# Tuning a minibinder against an IclR-ED domain

The target was an IclR-ED domain-containing protein from Microbacteriaceae, possibly just one domain of the full protein. Its binding site consisted of an exposed β-strand edge flanked by helices and loops, with hydrophobic patches on both sides and charged residues around the rim.

Target sequence: MLNGLDIVYIARVAARRIMSVSISVGTRLPTYTTSMGRVLLAALVADALAYHLDQVRFEARTLHTLRDRASLVANLDRVRVDGYSLIDQELELGLRSIAVPIISAGTTVAAINISVATGTFSTDQMRDILLPPLRRAADLIGRDASQ

Starting binder, 73 residues: MKPFAISIQLNDEASEATLYIIGKIPDRGKSALKELAESLAEKLGRKLKFSVDKATEEEDPEDDEYVYKFTFE

Backbone model:
């Protein structure tokens, strides 16, 4: 089972590779603004999620960034129902990403995402073109992790 | 099982995917990622031209990070 520290570490390393500005220089990574972070946060049980959210600073990185805890909780509920997270320019303008959980024996153990420039794929295209192969890959990896 | 993640970045032309693997993925994870690349190529109406640059821990030896690339034509 993933814990809060694992979630922050994974989301930070992944975001470091896709941002136009380096985050390795003392920059605090806002895990909740990443597609991978949303998927991993959505997998936490209620008490663990609440503990993590109590420590979040809601900082608007762009005009699109979610601004408060209630909005984030509502979004995480939707992520749990939909089985994916799509982030449209919340971390950085011009950046979109879509993520799904990797589930082994009913438990989220990891995540996989695809990041694109907004000029390359619309949000509809991300769901129609990128999501199906992404879900398939997550399913295959999760089945293998179960064995 | 130790935590892992797979972060994929498509370039602006959707002609190249760079995969960042953080941690150790299951043994069959690589074949699943190849199937992903093949499915993406099909959805994009392109052919997969496989190009792999395997790298060890690149910029931070504590990160356990590997990089692979797929090219679409």
């Amino acid at each position: 089972m993933l814990n809060g520290l694992d979630i922050v570490y994974i989301a930070r390393v992944a975001a470091r590779r896709i941002m136009s500005v380096s985050i390795s220089v003392g920059t605090r990574l806002p895990t909740y603004t990443t597609s991978m972070g949303r998927v991993l946060l959505a997998a936490l049980v209620a008490d663990a999620l609440a503990y993590h959210l109590d420590q979040v600073r809601f900082e608007a990185r762009t005009l699109h960034t979610l601004r408060d805890r209630a909005s984030l909780v509502a979004n995480l509920d939707r992520v749990r129902v939909d089985g994916y997270s799509l982030i449209d320019q919340e971390l950085e303008l011009g950046l979109r990403s879509i993520a799904v959980p990797i589930i082994s024996a009913g438990t989220t153990v990891a995540a996989i995402n695809i990041s694109v420039a907004t000029g390359t794929f619309s949000t509809d295209q991300m769901r129609d073109i990128l999501l199906p192969p992404l879900r398939r890959a997550a399913d295959l990896i999760g089945r293998d992790a179960s064995q | 099982m130790k935590p892992f993640a797979i972060s994929i970045q498509l370039n602006d032309e959707a002609s190249e995917a760079t995969l960042y693997i953080i941690g150790k993925i299951p043994d069959r994870g690589k074949s699943a990622l190849k199937e992903l690349a093949e499915s993406l190529a099909e959805k994009l109406g392109r052919k997969l031209k496989f190009s792999v640059d395997k790298a060890t821990e690149e910029e931070d030896p504590e990160d356990d990070e590997y990089v692979y690339k797929f090219t679409f034509e």

All structures and binding effects described here were computed, and none was measured.

In the starting model, the binder's first strand paired with target A111, N113 and S115 through backbone hydrogen bonds, while its helix lay against the target helix carrying P133, A137 and I141. Each trial mutated the working design, meaning the best one so far, and was compared with it.

## Trial 1: A5M/I22L/R28A/L44W

Binder A5 touched target I10 and M36, I22 touched target V13 and A14, R28 met target D144, and L44 met target F121. With these mutations included, the binder was predicted to underperform the working design. M5 additionally reached target V13 and A14, and W44 reached target I129, but binder I8 lost target I112. The extra bulk may have disturbed the fit along the strand.

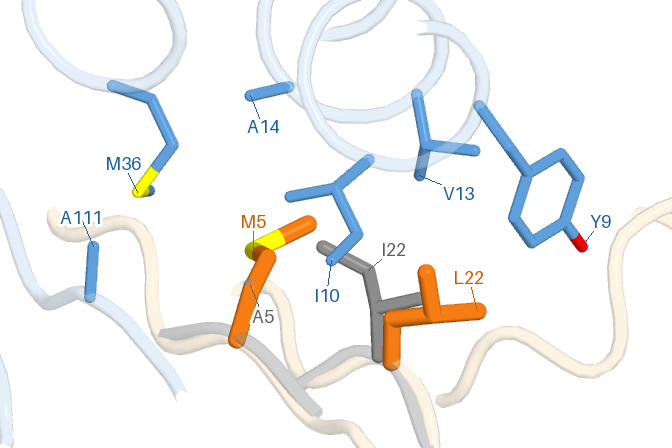
A5M and I22L near target Y9, I10, V13, A14 and M36, with old side chains gray, new ones orange and target residues blue. Only one of the repeated predictions is pictured each time, with dashes for its possible hydrogen bonds; only those that persist from model to model count as bonds in the text.

## Trial 2: I8V/D12E/R28N/E65I

Binder I8 lay against target I112 and I114, while D12, R28 and E65 engaged target T120, D144 and R17, respectively. Modelled in complex, this variant seemed no different as a binder. V8 lost target I112 but kept the strand pairing, and I65 traded a salt bridge for contact with target V13. The preserved backbone bonds may have cushioned these changes.

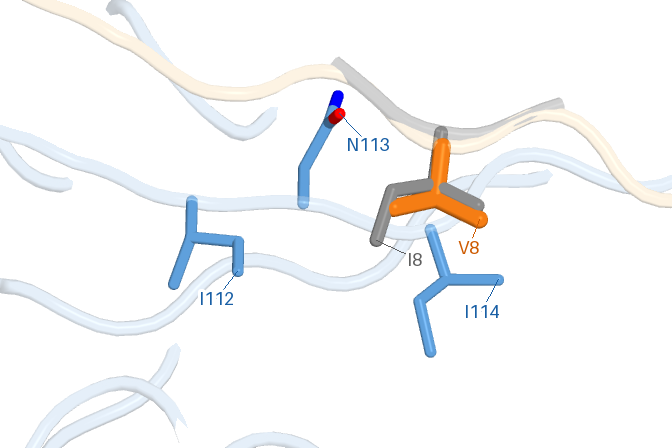
I8V beside target I112, N113 and I114.

## Trial 3: L10H/G29M/L36Y

Binder L10 sat among target I114, V116, F121 and L130. On the binder helix, G29 grazed target I141 and D144, and L36 rested on target P133 and A137. Predicted affinity fell sharply, and no reliable binding pose emerged. A polar histidine in a hydrophobic pocket, or crowding between the helices, could have been responsible.

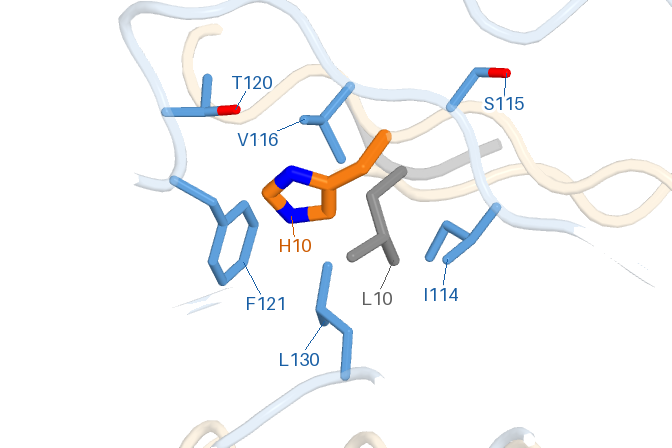
L10H among target I114, V116, F121 and L130.

## Trial 4: A5F/L44F/E62P/E65A

Binder A5 contacted target I10 and M36, L44 met target F121, E62 brushed target Y9, and E65 paired with target R17. Carrying this set, the binder was expected to track the working design closely. The pose shifted, with F5 against target M36 and L40, and F44 adding target L130. That packing may have offset the lost contacts with target R17.

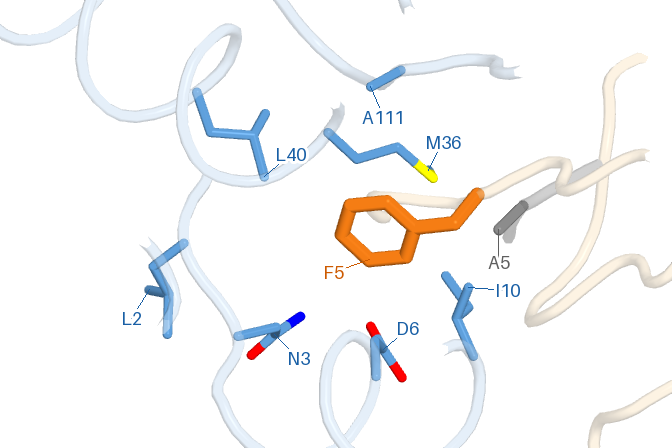
A5F near target I10, M36 and L40.

## Trial 5: I8T/D12N/P26I

Binder I8 touched target I112 and I114, the D12 backbone bonded to target T120, and P26 nestled against target I141, D144 and A145. The modelled variant appeared to be a far weaker binder. In a shifted pose, T8 made hydrogen bonds without the hydrophobic packing, N12 touched target F121, and I26 had no stable contact. Losing nonpolar contact at two separate sites probably hurt.

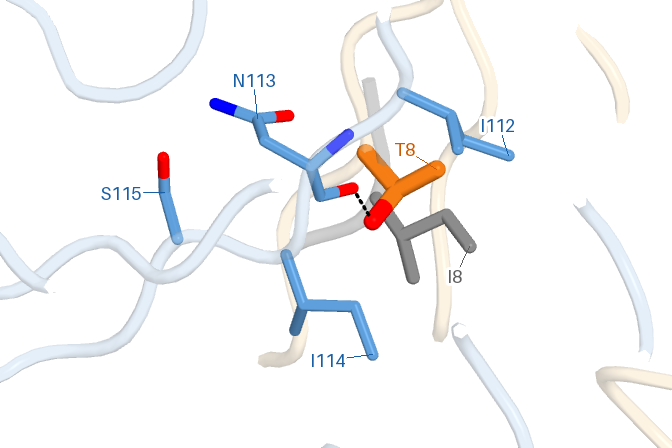
I8T along target I112, N113, I114 and S115.

## Trial 6: I6A/Y20R/L36I/K43R

Binder I6 paired with target A111 and N113, Y20 leaned on target R17, L36 covered target P133 and A137, and K43 skimmed the region around target I129. Computed affinity dropped steeply. A6 lost its backbone bond to target A111, R20 disengaged, and I36 lost target P133. R43 gained a hydrogen bond to target D128, apparently too little to compensate for a loosened center.

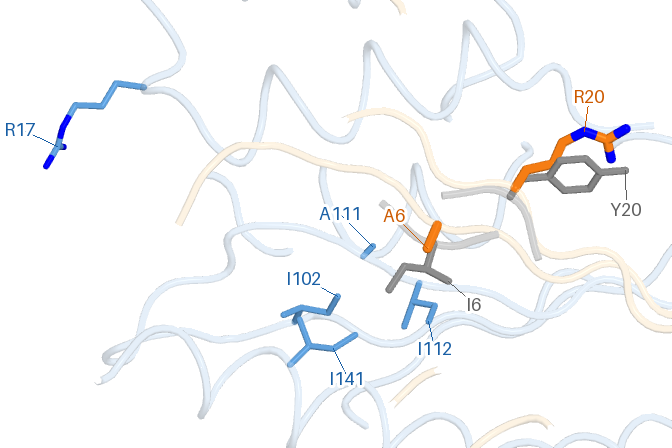
I6A and Y20R with target R17, A111 and I112.

## Trial 7: A14G/R28I/A37L/E58D

Binder A14 touched target F121, R28 touched target D144, E58 grazed target R17, and A37 had no consistent partner. With these changes in place, predicted binding stayed about level. I28 still met target D144, while the other three made no lasting contact. Binder I8 and L10 lost some packing, perhaps balanced by gains at binder I22 and L36.

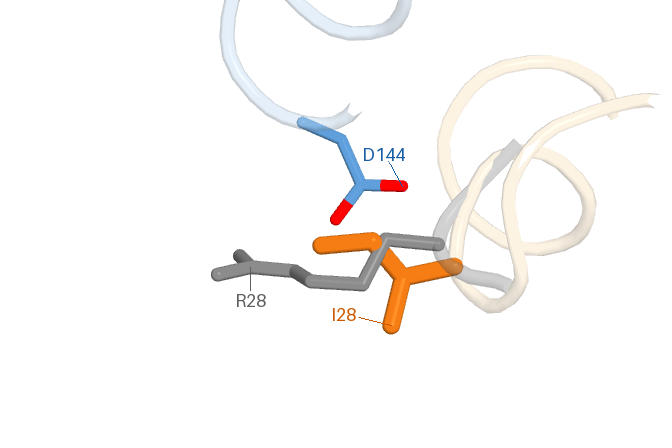
R28I next to target D144.

## Trial 8: A5L/D12E/K30M/L44V

Binder A5 lay on target I10 and M36, D12 bonded to target T120, L44 touched target F121, and K30 made no regular contact. This variant looked about as strong as the working design in the model. L5 added target V13, E12 and V44 kept the old partners, and M30 stayed uninvolved. Small packing gains and losses elsewhere may have cancelled out.

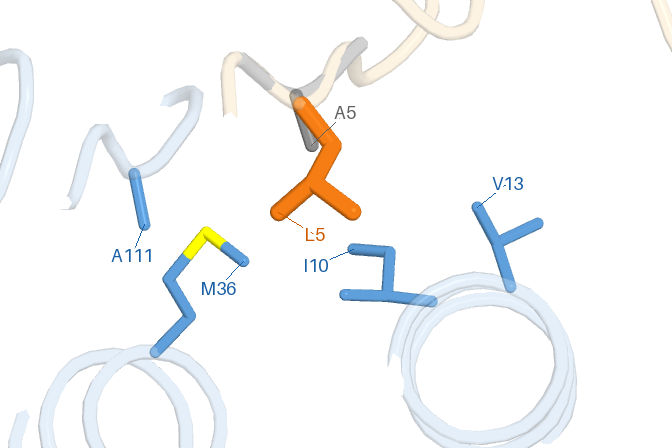
A5L near target I10, V13, M36 and A111.

## Trial 9: Q9M/D27R/L44I

Binder Q9 only brushed target R17, I18 and S115, D27 grazed target D144, and L44 rested on target F121. Predicted affinity was retained. M9 settled against target I18 and S115, the R27 backbone bonded to target D144, and I44 kept target F121. The added contacts did not explain the flat result.

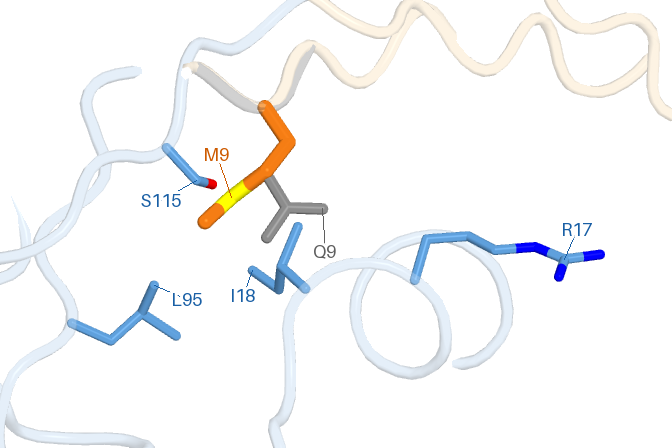
Q9M beside target R17, I18 and S115.

## Trial 10: A14E/L33K/E35S/L36K

Binder A14 met target F121, L33 lightly touched target I112 and I141, E35 formed a salt bridge with target R136, and L36 covered target P133 and A137. With this set included, the binder was predicted to fall far short of the working design. It could not be placed with confidence. Burying lysine charges against a hydrophobic surface was a plausible cause, though removing the salt bridge may have contributed.

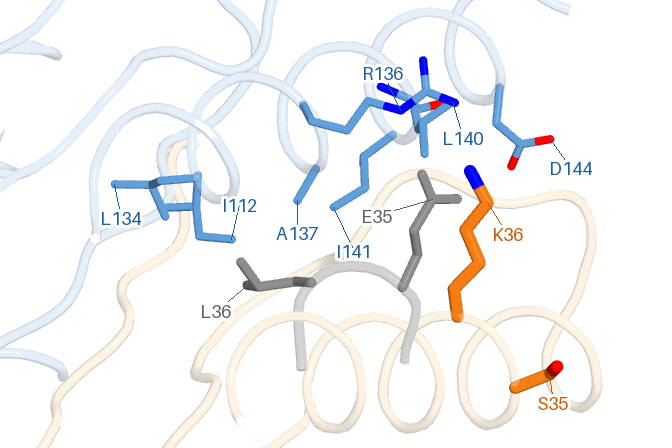
L36K and E35S, laid onto the earlier design's pose, near target R136, A137 and L140.

## Trial 11: M1G/F4Y/L36R/E58R

Binder M1 touched target A145, F4 sat among target I102, A110 and I141, L36 met target P133 and A137, and E58 skimmed target R17. Modelling suggested a much weaker binder, with no dependable pose. A charge at position 36 and a hydroxyl at position 4 would both face nonpolar surroundings, so either might have been costly.

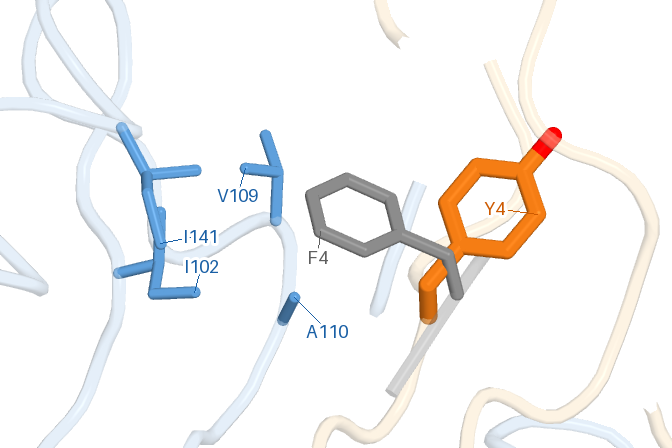
F4Y among target I102, V109, A110 and I141.

## Trial 12: L10F/D27R/L40Q/D63Q

Binder L10 occupied the pocket that included target L130, D27 grazed target D144, L40 touched target P133, and D63 bonded to target Y9 and R16. Expected affinity was greatly diminished. F10 lost target L130, Q40 made only glancing contact, and Q63 lacked the salt bridge to target R16. D27R had been tolerated in trial 9, making the other three likelier causes.

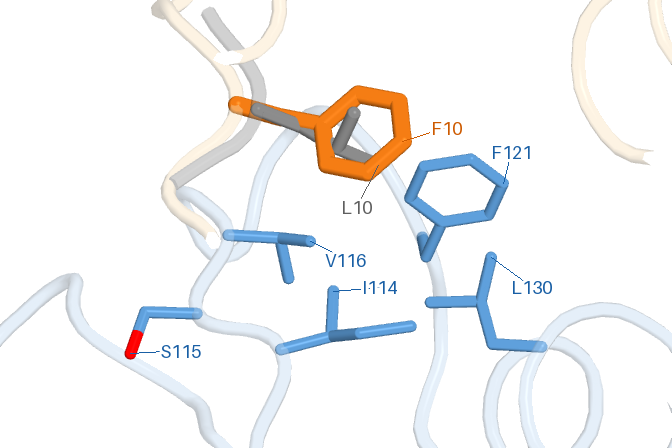
L10F among target I114, V116, F121 and L130.

## Trial 13: A5I/L44W/E65Y

Binder A5 touched target I10 and M36, L44 met target F121, and E65 paired with target R17. Given these mutations, the binder was expected to trail the working design, which was still the starting sequence. I5 and W44 kept the old partners, while Y65 disengaged. Both sets containing L44W had fared worse, hinting that tryptophan was too large, although it was never tested alone.

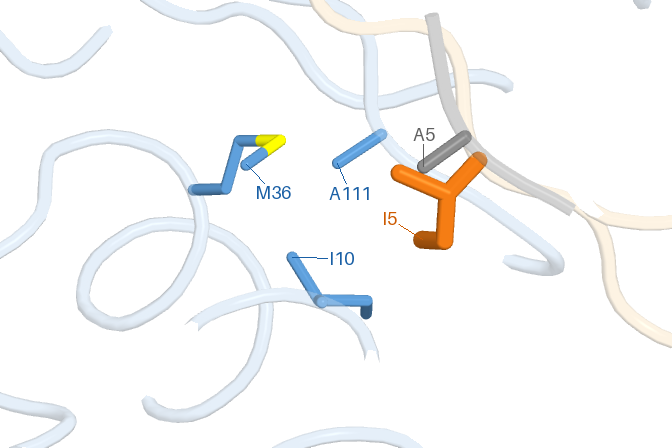
A5I near target I10, M36 and A111.

## Trial 14: A5L/I8V/I22L/A32H

Binder A5 contacted target I10 and M36, I8 target I112 and I114, I22 target V13 and A14, and A32 target L140 and I141. Modelled with the target, this variant was seemingly a stronger binder, and all four mutations entered the working design.

Binder L5 added target Y9 and A111, V8 kept the strand pairing, and L22 moved to target Y9. H32 retained alanine's packing and added a hydrogen bond to target D144, while binder F4 gained a backbone bond to target A111. The other three mutations had appeared in sets without a gain, so A32H was an appealing explanation, but the combination may have mattered.

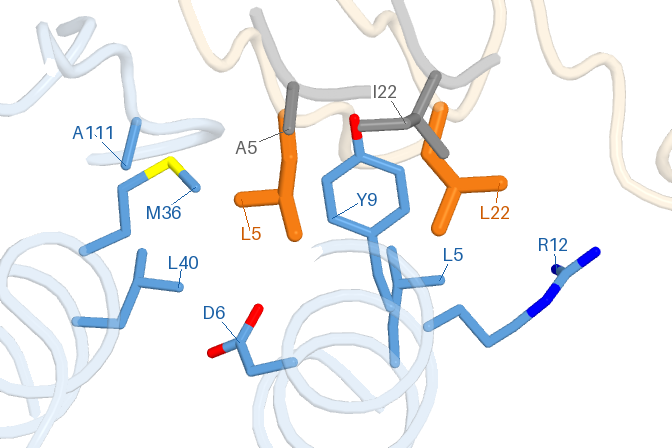
Binder A5L and I22L near target Y9, M36, L40 and A111.

## Trial 15: Y20H/L22D/E59N

In the new working design, binder Y20 touched target R16, L22 touched target Y9, and E59 formed a salt bridge with target R16. Computed affinity held about steady. N59 lost its bridge, but H20 contacted target R17, and binder D22 and E65 both formed salt bridges with that arginine. One set of rim interactions probably substituted for another.

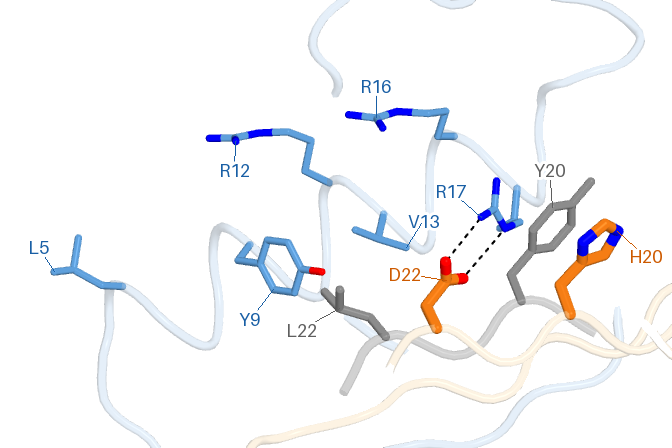
L22D and Y20H near target Y9, V13, R16 and R17.

## Trial 16: G29I/E35Y/K43F

Binder G29 grazed target I141 and D144, E35 paired with target R136, and K43 lay on target I129. With these helix mutations, the binder was predicted to underperform by a wide margin. I29 touched target D144, Y35 exchanged the salt bridge for packing, and F43 spread over target I129, P132, P133 and R136. Binder F4 lost its backbone bond to target A111, so bulk between the helices may have strained the strand pairing.

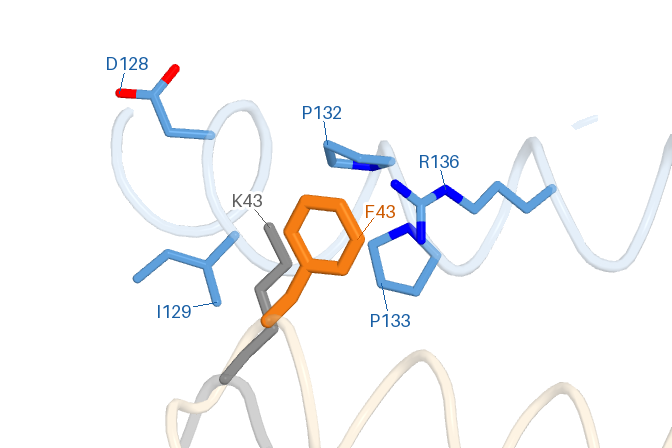
K43F against target I129, P132, P133 and R136.

## Trial 17: A14L/D27E/D63N

Among these binder loop residues, A14 only skimmed target T120, D27 had no stable partner, and D63 formed a salt bridge with target R12. The modelled variant appeared to bind more strongly, and all three mutations were carried forward. L14 packed against target T120 and F121, whereas E27 and N63 made no lasting contact. Better cover of the aromatic ring was the simplest explanation, though A14L was not isolated.

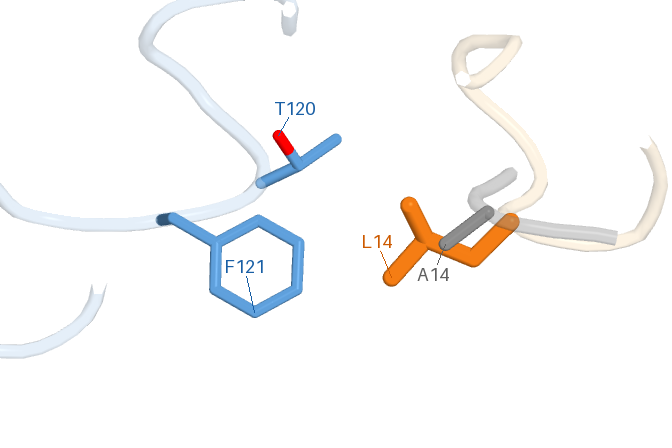
A14L beside target T120 and F121.

## Trial 18: L14F/Y20F/L22F/R28L

Binder L14 covered target T120 and F121, Y20 now touched target R17, L22 touched target I10, and R28 formed a salt bridge with target D144. Predicted affinity declined. F14 kept the same partners, F20 disengaged, F22 moved to target Y9 and V13, and L28 touched target D144 without pairing charges. Removing polar groups near the charged rim may have contributed.

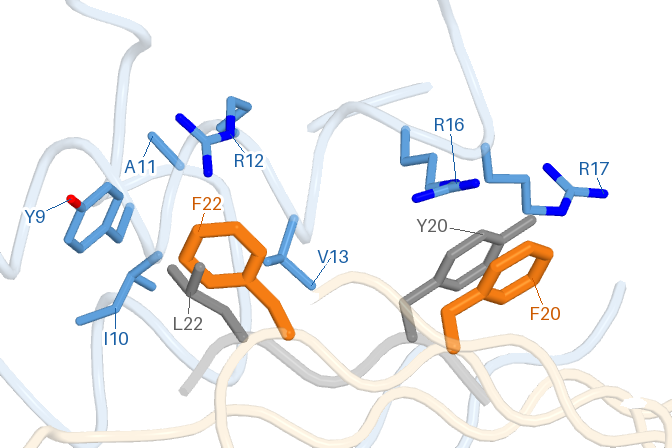
L22F and Y20F near target Y9, I10, V13 and R17.

## Trial 19: D12E/G29A/V52P/E65L

Binder D12 brushed target A117 and T120, G29 brushed target I141 and D144, and neither V52 nor E65 had a regular partner. With this set, the binder was expected to roughly match the working design. E12, A29 and L65 packed against target A117, I141 and Y9, respectively, while binder P26 lost target I141. Alanine was presumably small enough to fit between the helices.

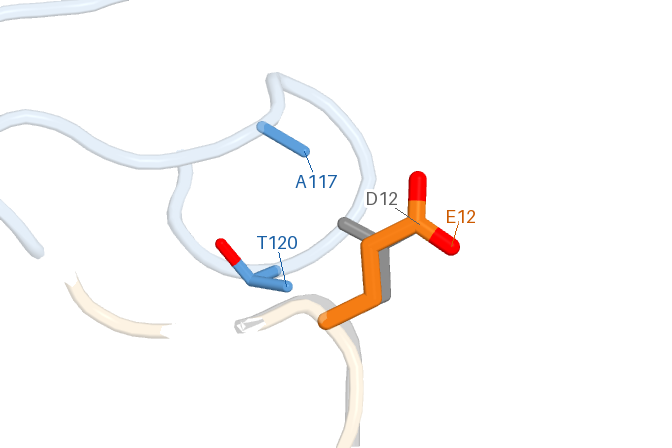
D12E near target A117 and T120.

## The final design: A5L/I8V/A14L/I22L/D27E/A32H/D63N

The best design came from trial 17 and included the mutations from trial 14. It was predicted to bind better than the start, with a confidently modelled interface.

Final sequence: MKPFLISVQLNDELSEATLYILGKIPERGKSHLKELAESLAEKLGRKLKFSVDKATEEEDPENDEYVYKFTFE

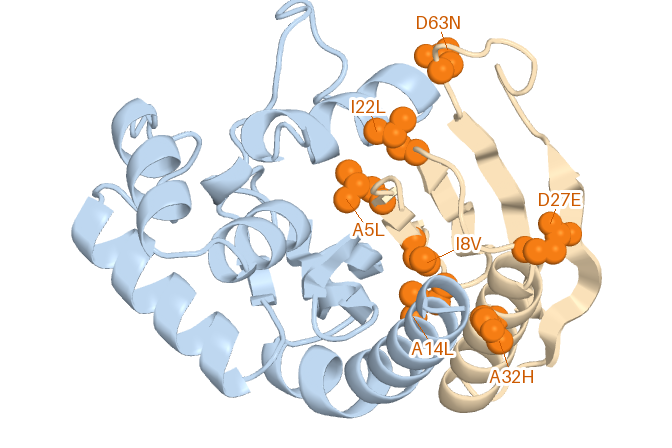
The whole final complex, with the target pale blue, the binder pale orange and side chains that differ from the start as orange spheres.

## What this target wants from a binder

The predictions favored a binder strand paired with target A111, N113 and S115 and lined with hydrophobic side chains: phenylalanine at position 4, isoleucine at 6, valine or isoleucine at 8, and leucine at 10. Alongside it, they favored binder P26 near target I141, leucines at helix positions 36 and 40, and glycine or alanine at 29. Every set that replaced binder L36 fared far worse.

The predicted gains came with leucine at binder position 5 against target M36, histidine at 32 bonding to target D144, and leucine at 14 covering target F121. Binder positions 22, 28 and 65 accepted varied chemistry.

The models argued against polar or charged residues in the hydrophobic center, large side chains at binder position 29, and tryptophan at 44. Because mutations always came in groups, these preferences were inferences, and extra contacts alone were a poor guide to predicted affinity.